An aspartate on one helix of FrzE, a gliding motility regulatory protein from Myxococcus xanthus, is the landmark of this site: the starting nanobody wraps its CDR2 loop around it. The structures here are computed, so read every binding outcome as a prediction rather than a measurement.

Target sequence: DISNEVREQLDRVESDLHMLRDDAFRFVRRNDDGINTLHGNLAKMADHVAEARLVPLSTVFDAFPRAVREMSRTQGKEVDLVIENADIGVDRSMLGDVRDALVHLLRNSVDHGVESPDTRQQLGKPLNGRIRIRVRVDGDMLHIEVEDDGRGIDPERLRQAAISKRLINAVQAAALSEREAIELIFRPGFSTRDQVSELSGRGVGMDVVKRKVETLGGSVGVSSRIGRGSTITLRLPQSL

Starting nanobody: QVQLVESGGGLVQPGGSLRLSCAASGRTFSFHEMNWVRQPPGKGLEWVSGISYTGSYTVYADSVEGRFTIIRDNDKKMVYLQMTSLKTEDTAVYYCAKDLKTHYRDTGSFDSEGQGTQVTVSS

Structure prediction before any mutation:
Amino acid sequence: DISNEVREQLDRVESDLHMLRDDAFRFVRRNDDGINTLHGNLAKMADHVAEARLVPLSTVFDAFPRAVREMSRTQGKEVDLVIENADIGVDRSMLGDVRDALVHLLRNSVDHGVESPDTRQQLGKPLNGRIRIRVRVDGDMLHIEVEDDGRGIDPERLRQAAISKRLINAVQAAALSEREAIELIFRPGFSTRDQVSELSGRGVGMDVVKRKVETLGGSVGVSSRIGRGSTITLRLPQSL
Amino acid sequence: QVQLVESGGGLVQPGGSLRLSCAASGRTFSFHEMNWVRQPPGKGLEWVSGISYTGSYTVYADSVEGRFTIIRDNDKKMVYLQMTSLKTEDTAVYYCAKDLKTHYRDTGSFDSEGQGTQVTVSS
């Protein structure tokens, strides 16, 4: 009698424990689902915030045709500027850095890349030089290429300049590939002129541009063929 | 015809501060890199500092880094050099210059049309 009463109470307790266990498992599963949904929604919100911070590169590029015309006139050259995919966006915080890097590259192409019309005629080139800016996105990286059809970069001249400036010795210079030699333009203080000048290798150079781009999480590349021109490529995260 | 006018020089004691100004004329100021260059007594020109087109990049000679600050204001067409912790070796005539034409093939050249501004640091 007491044994049966105790057994009935133990059965009720056991039933209650099973229900409590089942409720606890359902609660944990609902929390896991809710946490995953919240994480997904937060990721979507972060993406929307990042997209809202993007500004079209056209806001940077709109002044460039006029700037190139002015630079060209000052140098007695004829240069056409072509810009592709300017509607691609970049983080607003990088606009000044991108603008200054590109103006630097444009000026270098006009001043030192593109030949005078007389020289271009002698070389059998179109009288108008060309600079092309091309933008593309590859994953989360923005690629901006600045290409000219000028004289290009002579790797042997760069090797010789580096030797005369005592940046490397002749054995080291001979060991450089053409690509490695061209990349000497990014060495701090590099110049193709005599190092005895107190101004040699100073000012805002390619090394400063490269360092700034790298601080932003990007990189700078160069390719060139003598007589055919040069391409400088900026690679930057599209958003920070 | 002078398009760059330097000012703000003077006599200052060691450890003092001074701000130099460079007023530019011409419609294309914002498309030029700007620099400060100095000439100590009886010596040649020394480059001091440079600043990119919007001011995003600045660069300094080792001898002045941490003490001097270059600033530009493209709306007012002005370049400044804020100098602090001045030393007697900073005594020089200071010039501003546009476009030290630094290029991956060529050395930059100095192009100053101004008279400069004298800075004298002495006790």
């Amino acid at each position: 009698d007491i044994s049966n009463e105790v057994r009935e109470q133990l059965d009720r307790v056991e039933s209650d424990l099973h229900m409590l266990r089942d409720d606890a498992f359902r609660f944990v599963r609902r929390n896991d689902d809710g946490i995953n949904t919240l994480h997904g929604n937060l990721a979507k919100m972060a993406d929307h915030v990042a997209e809202a911070r993007l500004v079209p590169l056209s806001t940077v590029f709109d002044a460039f045709p006029r700037a190139v015309r002015e630079m060209s006139r000052t140098q007695g050259k004829e240069v056409d500027l072509v810009i592709e995919n300017a509607d691609i966006g970049v983080d607003r915080s990088m606009l000044g850095d991108v603008r200054d890097a590109l103006v630097h590259l444009l000026r270098n192409s006009v001043d030192h890349g593109v030949e005078s019309p007389d020289t271009r005629q002698q070389l059998g080139k179109p009288l108008n030089g060309r600079i092309r800016i091309r933008v593309r996105v590859d994953g989360d990286m923005l690629h901006i290429e600045v290409e000219d059809d000028g004289r290009g970069i002579d790797p042997e001249r760069l090797r010789q300049a580096a030797i005369s400036k005592r940046l490397i010795n002749a054995v080291q210079a001979a060991a450089l590939s053409e690509r490695e030699a061209i990349e000497l333009i990014f060495r701090p203080g590099f110049s193709t002129r005599d190092q005895v000048s107190e101004l040699s290798g100073r000012g805002v150079g390619m090394d400063v541009v490269k360092r700034k781009v790298e601080t932003l999480g990007g990189s700078v590349g160069v390719s060139s063929r003598i007589g055919r021109g040069s391409t400088i490529t900026l690679r930057l995260p599209q958003s920070l | 015809q002078v398009q760059l006018v330097e000012s703000g020089g003077g006599l200052v004691q060691p450890g003092g501060s001074l701000r130099l100004s460079c007023a530019a004329s011409g419609r294309t100021f914002s498309f030029h890199e700007m620099n400060w260059v100095r000439q100590p007594p009886g010596k040649g020109l020394e480059w001091v500092s440079g600043i990119s087109y919007t001011g995003s990049y600045t660069v300094y000679a080792d001898s002045v880094e941490g003490r001097f600050t270059i600033i530009r204001d493209n709306d007012k067409k002005m370049v400044y050099l804020q100098m602090t912790s001045l030393k007697t070796e900073d005594t020089a005539v200071y010039y501003c210059a546009k476009d030290l034409k630094t290029h991956y093939r060529d050395t930059g050249s100095f192009d100053s049309e101004g008279q400069g501004t004298q800075v004298t640091v002495s006790s």

That aspartate is the target's Asp100. Numbering is sequential along each chain, with no antibody scheme. Each candidate is one mutation of the parent, meaning the best design so far.

## Arg105 to Asn

With Arg105 to Asn in CDR3, the nanobody is predicted to bind about as before. The arginine only grazes the target's His112, Gly152 and Thr192, while asparagine hydrogen bonds to the Gly152 backbone. Losses elsewhere, including the salt bridge from binder Arg27 to target Glu70, may offset that bond. The parent stays.

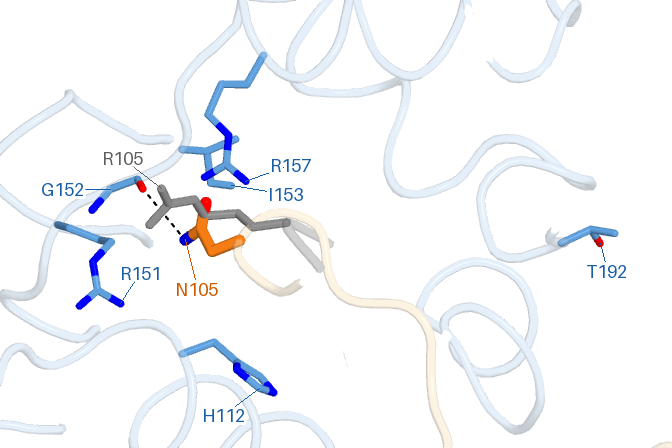
Arg105 (gray) to Asn (orange), with target residues including His112, Gly152 and Thr192 in blue. Throughout, dashed lines are the polar contacts of just the one model drawn; some don't hold up in repeat predictions, and the text doesn't count them.

## Arg105 to Trp

For Arg105 to Trp, the predicted effect is neutral. The indole lies against the target's Ile153, Arg157 and Leu158, where arginine made little contact of any kind. However, the salt bridge to target Glu70 and a hydrogen bond to target His104 disappear, and the mutation is not kept.

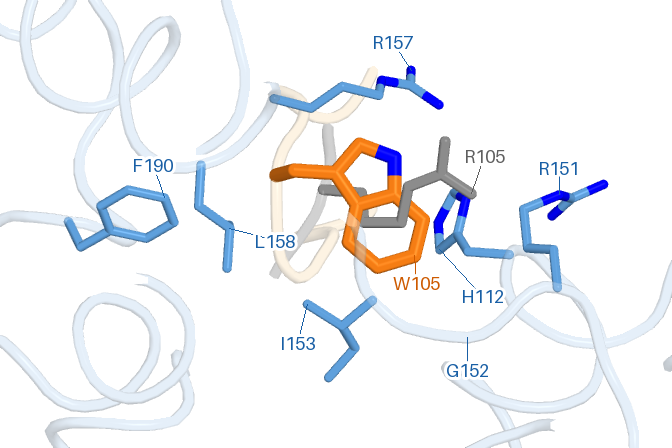
Arg105 to Trp, with target Ile153, Arg157 and Leu158.

## Thr102 to Asp

Introduced into the parent, Thr102 to Asp produces no net change in computed binding. This CDR3 threonine hydrogen bonds to the backbone of target Arg202, whereas aspartate just brushes target Gln195 in a shifted pose. New contacts from binder Ser30 and Phe31 may compensate. Threonine remains.

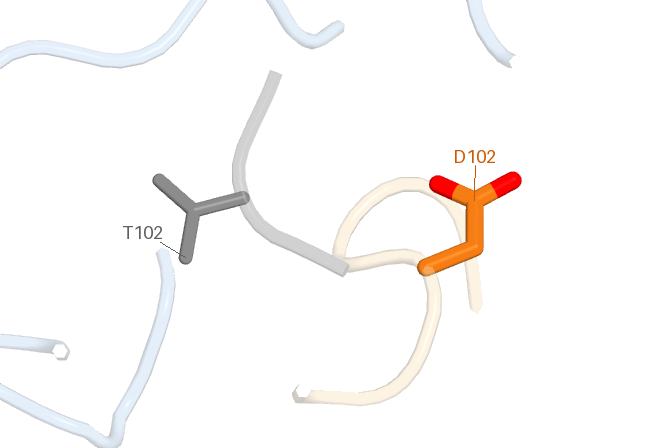
Thr102 to Asp, with the old binder overlaid on the new pose.

## Arg105 to Tyr

Once Arg105 becomes Tyr, the nanobody is predicted to bind more tightly. Replacing arginine's glancing contacts, tyrosine rests against the target's Asp154, Arg157 and Leu158 and hydrogen bonds to the Asp154 backbone. Asparagine offers a hydrogen bond and tryptophan offers packing, so supplying both may be what counts. This candidate becomes the parent.

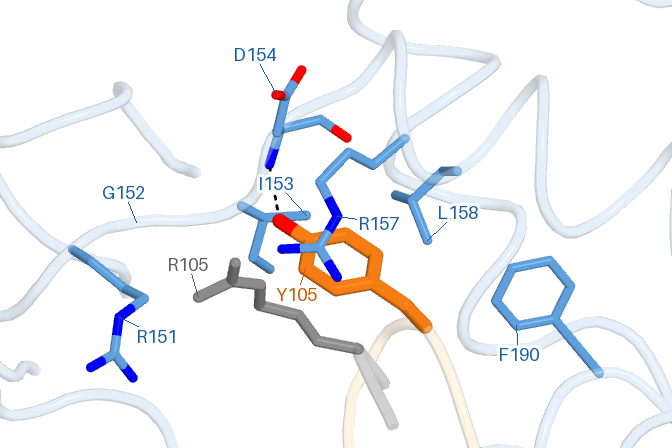
Arg105 to Tyr, with target Asp154, Arg157 and Leu158.

## Lys101 to Thr

The modelled effect of Lys101 to Thr in CDR3 is neutral. Lysine has no stable partner, and threonine reaches target His104. Meanwhile, binder Glu33 trades its hydrogen bond with that histidine for one with the backbone of target Val204. It looks like an even exchange, and the parent stands.

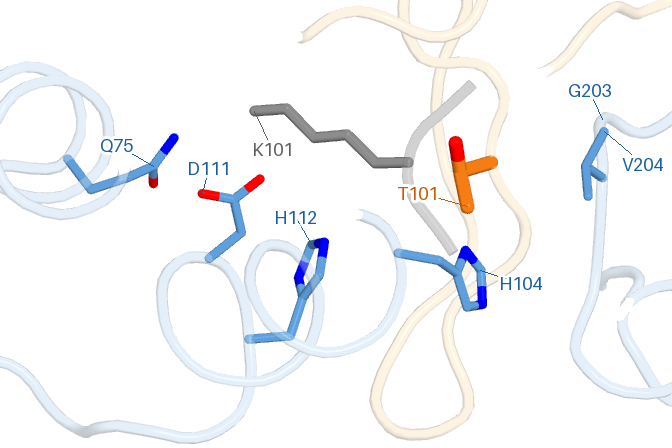
Lys101 to Thr, with target His104, Gly203 and Val204.

## Ser52 to Glu

Placed in the parent, Ser52 to Glu causes a large loss in predicted binding. This small CDR2 serine sits against target Asp100 and hydrogen bonds to it. Glutamate would plausibly crowd the spot and bring two negative charges together, though the candidate has no reliable pose to confirm this. Serine stays.

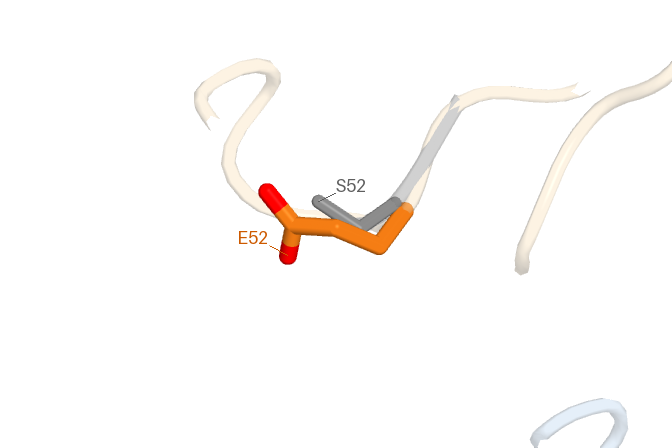
Ser52 to Glu, with the old binder overlaid on the new pose.

## Thr102 to Trp

With Thr102 to Trp, the nanobody is expected to bind more loosely. The indole finds the target's Arg193 and Gly201, but the pose moves and position 102 loses its backbone hydrogen bond to target His112. Binder His103 also leaves that histidine, and binder Phe31 loses its bond to target Arg107. Accommodating the bulky ring seems to cost more than it returns, so it is dropped.

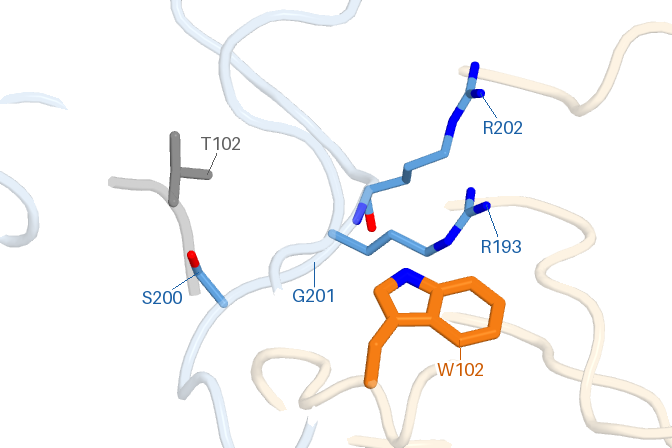
Thr102 to Trp, with target Arg193 and Gly201 and the old binder overlaid on the new pose.

## Lys101 to Ser

For Lys101 to Ser, the predicted effect is favorable. Where lysine had no lasting contact, serine nestles against target Val204 and forms a backbone-to-backbone hydrogen bond with target Arg202. Threonine also removes the charge and redirects binder Glu33, without benefit, so the likelier explanation is that the smaller, unbranched serine fits closer to this target loop. Ser101 joins Tyr105 in the parent.

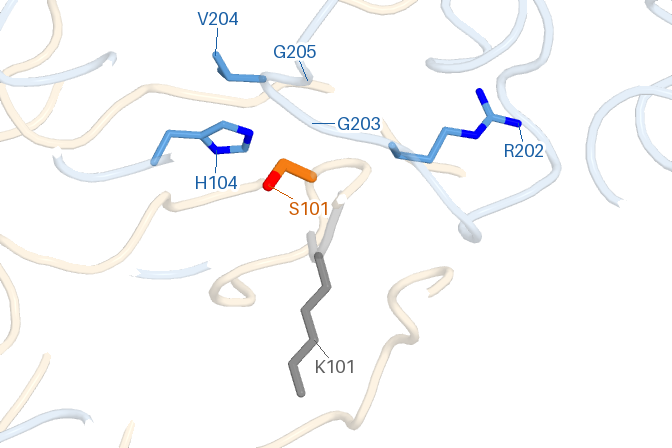
Lys101 to Ser, with target Arg202 and Val204 and the old binder overlaid on the new pose.

## Phe31 to Tyr

Added to the parent, Phe31 to Tyr in CDR1 leaves computed binding about level. Both rings contact the target's Ala67 and Met71, and the backbone bond to target Arg107 survives. Tyrosine gains target Glu70 but gives up Val103, so the hydroxyl apparently adds little on this mostly nonpolar patch. The parent is unchanged.

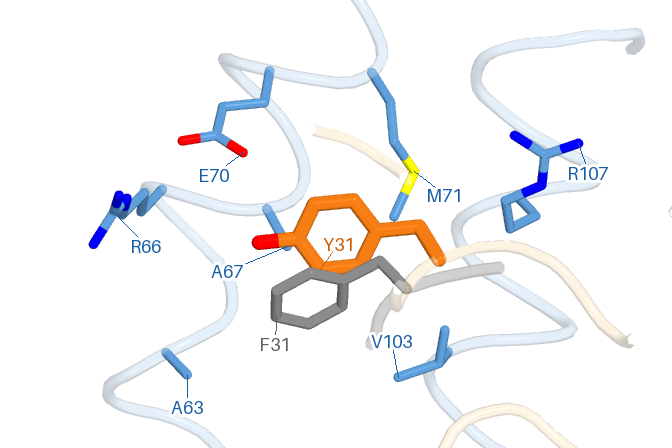
Phe31 to Tyr, with target Ala67, Glu70, Met71 and Val103.

## Thr54 to Glu

Once Thr54 in CDR2 becomes Glu, the nanobody is predicted to bind much as before. Glutamate forms a salt bridge with target Arg99 and keeps the backbone bond to target Asp100, but sacrifices threonine's side-chain hydrogen bond to that aspartate. One polar contact seems to replace another, and threonine is retained.

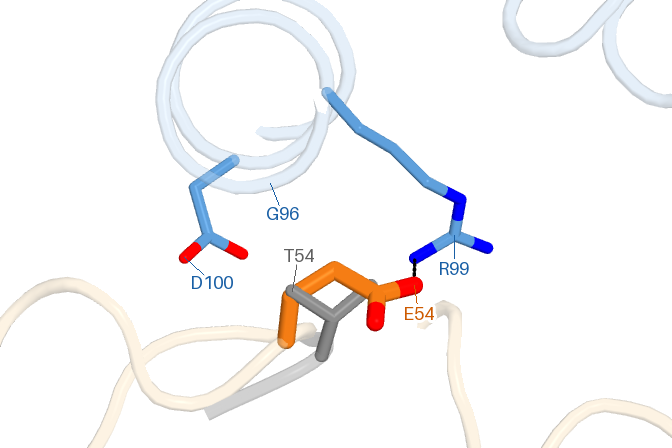
Thr54 to Glu, with target Gly96, Arg99 and Asp100.

## Tyr57 to Lys

The computed effect of Tyr57 to Lys is strongly unfavorable. This CDR2 tyrosine spans the target's Asp97, Asp100, Val204, Val208, Val209 and Lys212, and hydrogen bonds to the Asp97 backbone. No trustworthy pose emerges for lysine. Despite the nearby acids, it probably covers the valines poorly and may be repelled by Lys212. Tyrosine stays.

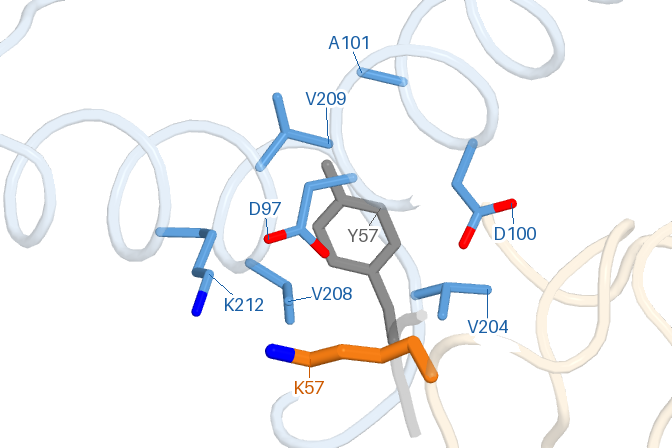
Tyr57 to Lys, with target Asp97, Asp100, Val208 and Lys212.

## Phe31 to Trp

Introduced into the parent, Phe31 to Trp produces a gain in predicted binding. Tryptophan preserves the contacts with the target's Ala67, Met71, Val103 and Arg107, and extends to Ala63 and Arg99. Tyrosine merely swaps neighbors here, so broader coverage of the helical surface is the likely advantage. Trp31 is carried forward.

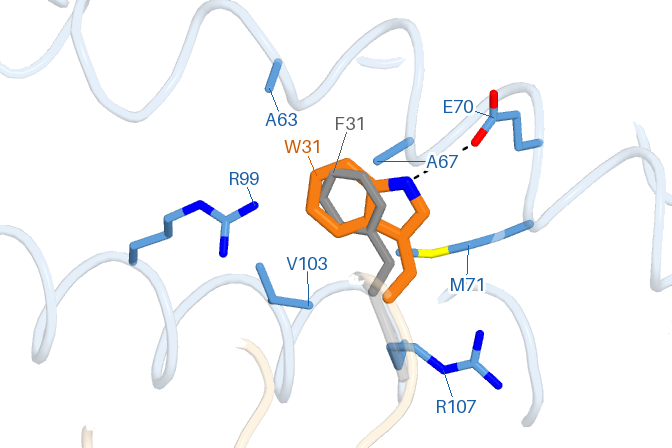
Phe31 to Trp, with target Ala63, Ala67, Met71, Arg99 and Val103.

## Asn35 to His

With Asn35 to His, just past CDR1, the nanobody is predicted to bind far more loosely. Asparagine scarcely reaches target Gly203, while histidine hydrogen bonds to the backbone of target Arg202. Yet binder Trp31, Val37 and Trp47 lose their packing against target Met71, Leu199 and Gly203, respectively. The larger side chain may disturb the surrounding fit, although other contacts form and the size of the loss is not fully explained. Asparagine is kept.

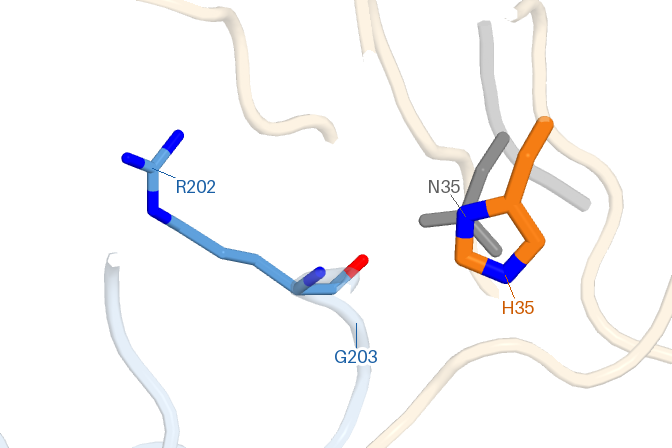
Asn35 to His, with target Arg202 and Gly203.

## His103 to Ser

For His103 to Ser in CDR3, the expected effect is neutral. Histidine hydrogen bonds to target His112 and, through its backbone, to target Thr192. Serine still touches His112 but bonds to target Asn108 instead, suggesting that either polar arrangement serves. The parent stands.

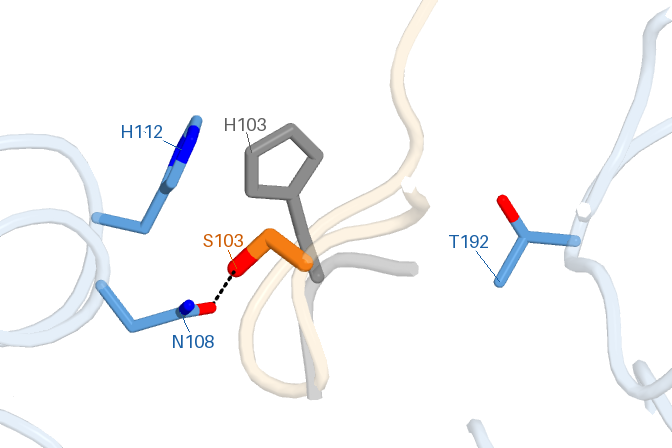
His103 to Ser, with target Asn108, His112 and Thr192.

## What the predictions favor

The best design combines Phe31 to Trp, Lys101 to Ser and Arg105 to Tyr. It is predicted to bind far better than the start, with moderate confidence in the modelled interface.

Its sequence: QVQLVESGGGLVQPGGSLRLSCAASGRTFSWHEMNWVRQPPGKGLEWVSGISYTGSYTVYADSVEGRFTIIRDNDKKMVYLQMTSLKTEDTAVYYCAKDLSTHYYDTGSFDSEGQGTQVTVSS

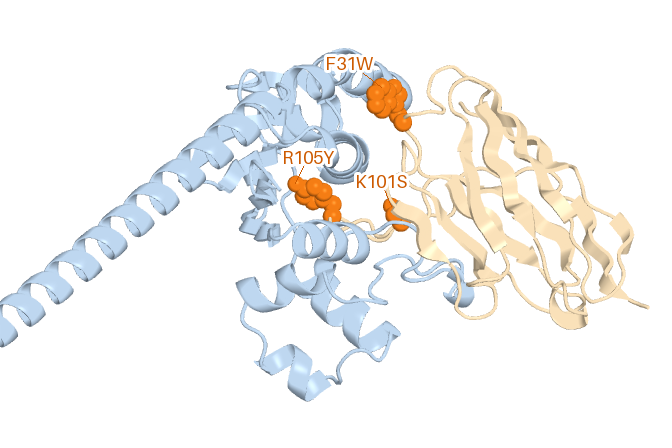
The whole final complex, with the target pale blue, the binder pale orange and the side chains that differ from the start as orange spheres.

Around the target's Asp100, the predictions favor a CDR2 with small hydrogen-bonding residues, especially Ser52, alongside Thr54 and Ser56. They also favor broad aromatics nearby: Tyr57 over the target's valines and Trp31 across its Ala67, Met71 and Val103. Against the target loop from Leu199 to Val204, compact residues fare best at binder positions 35 and 101, while framework Val37 and Trp47 supply packing.

At binder position 105, the preference is for a ring that also makes hydrogen bonds. Its exact partners are less certain, since in the final model Tyr105 bonds to target Asp148 and Ser230 instead of Asp154.

The models argue against glutamate at binder position 52, lysine at 57, histidine at 35 and tryptophan at 102. Positions 54 and 103 tolerate the polar swaps tried, without gain. Weigh any new contact against what the rest of the interface gives up to make it.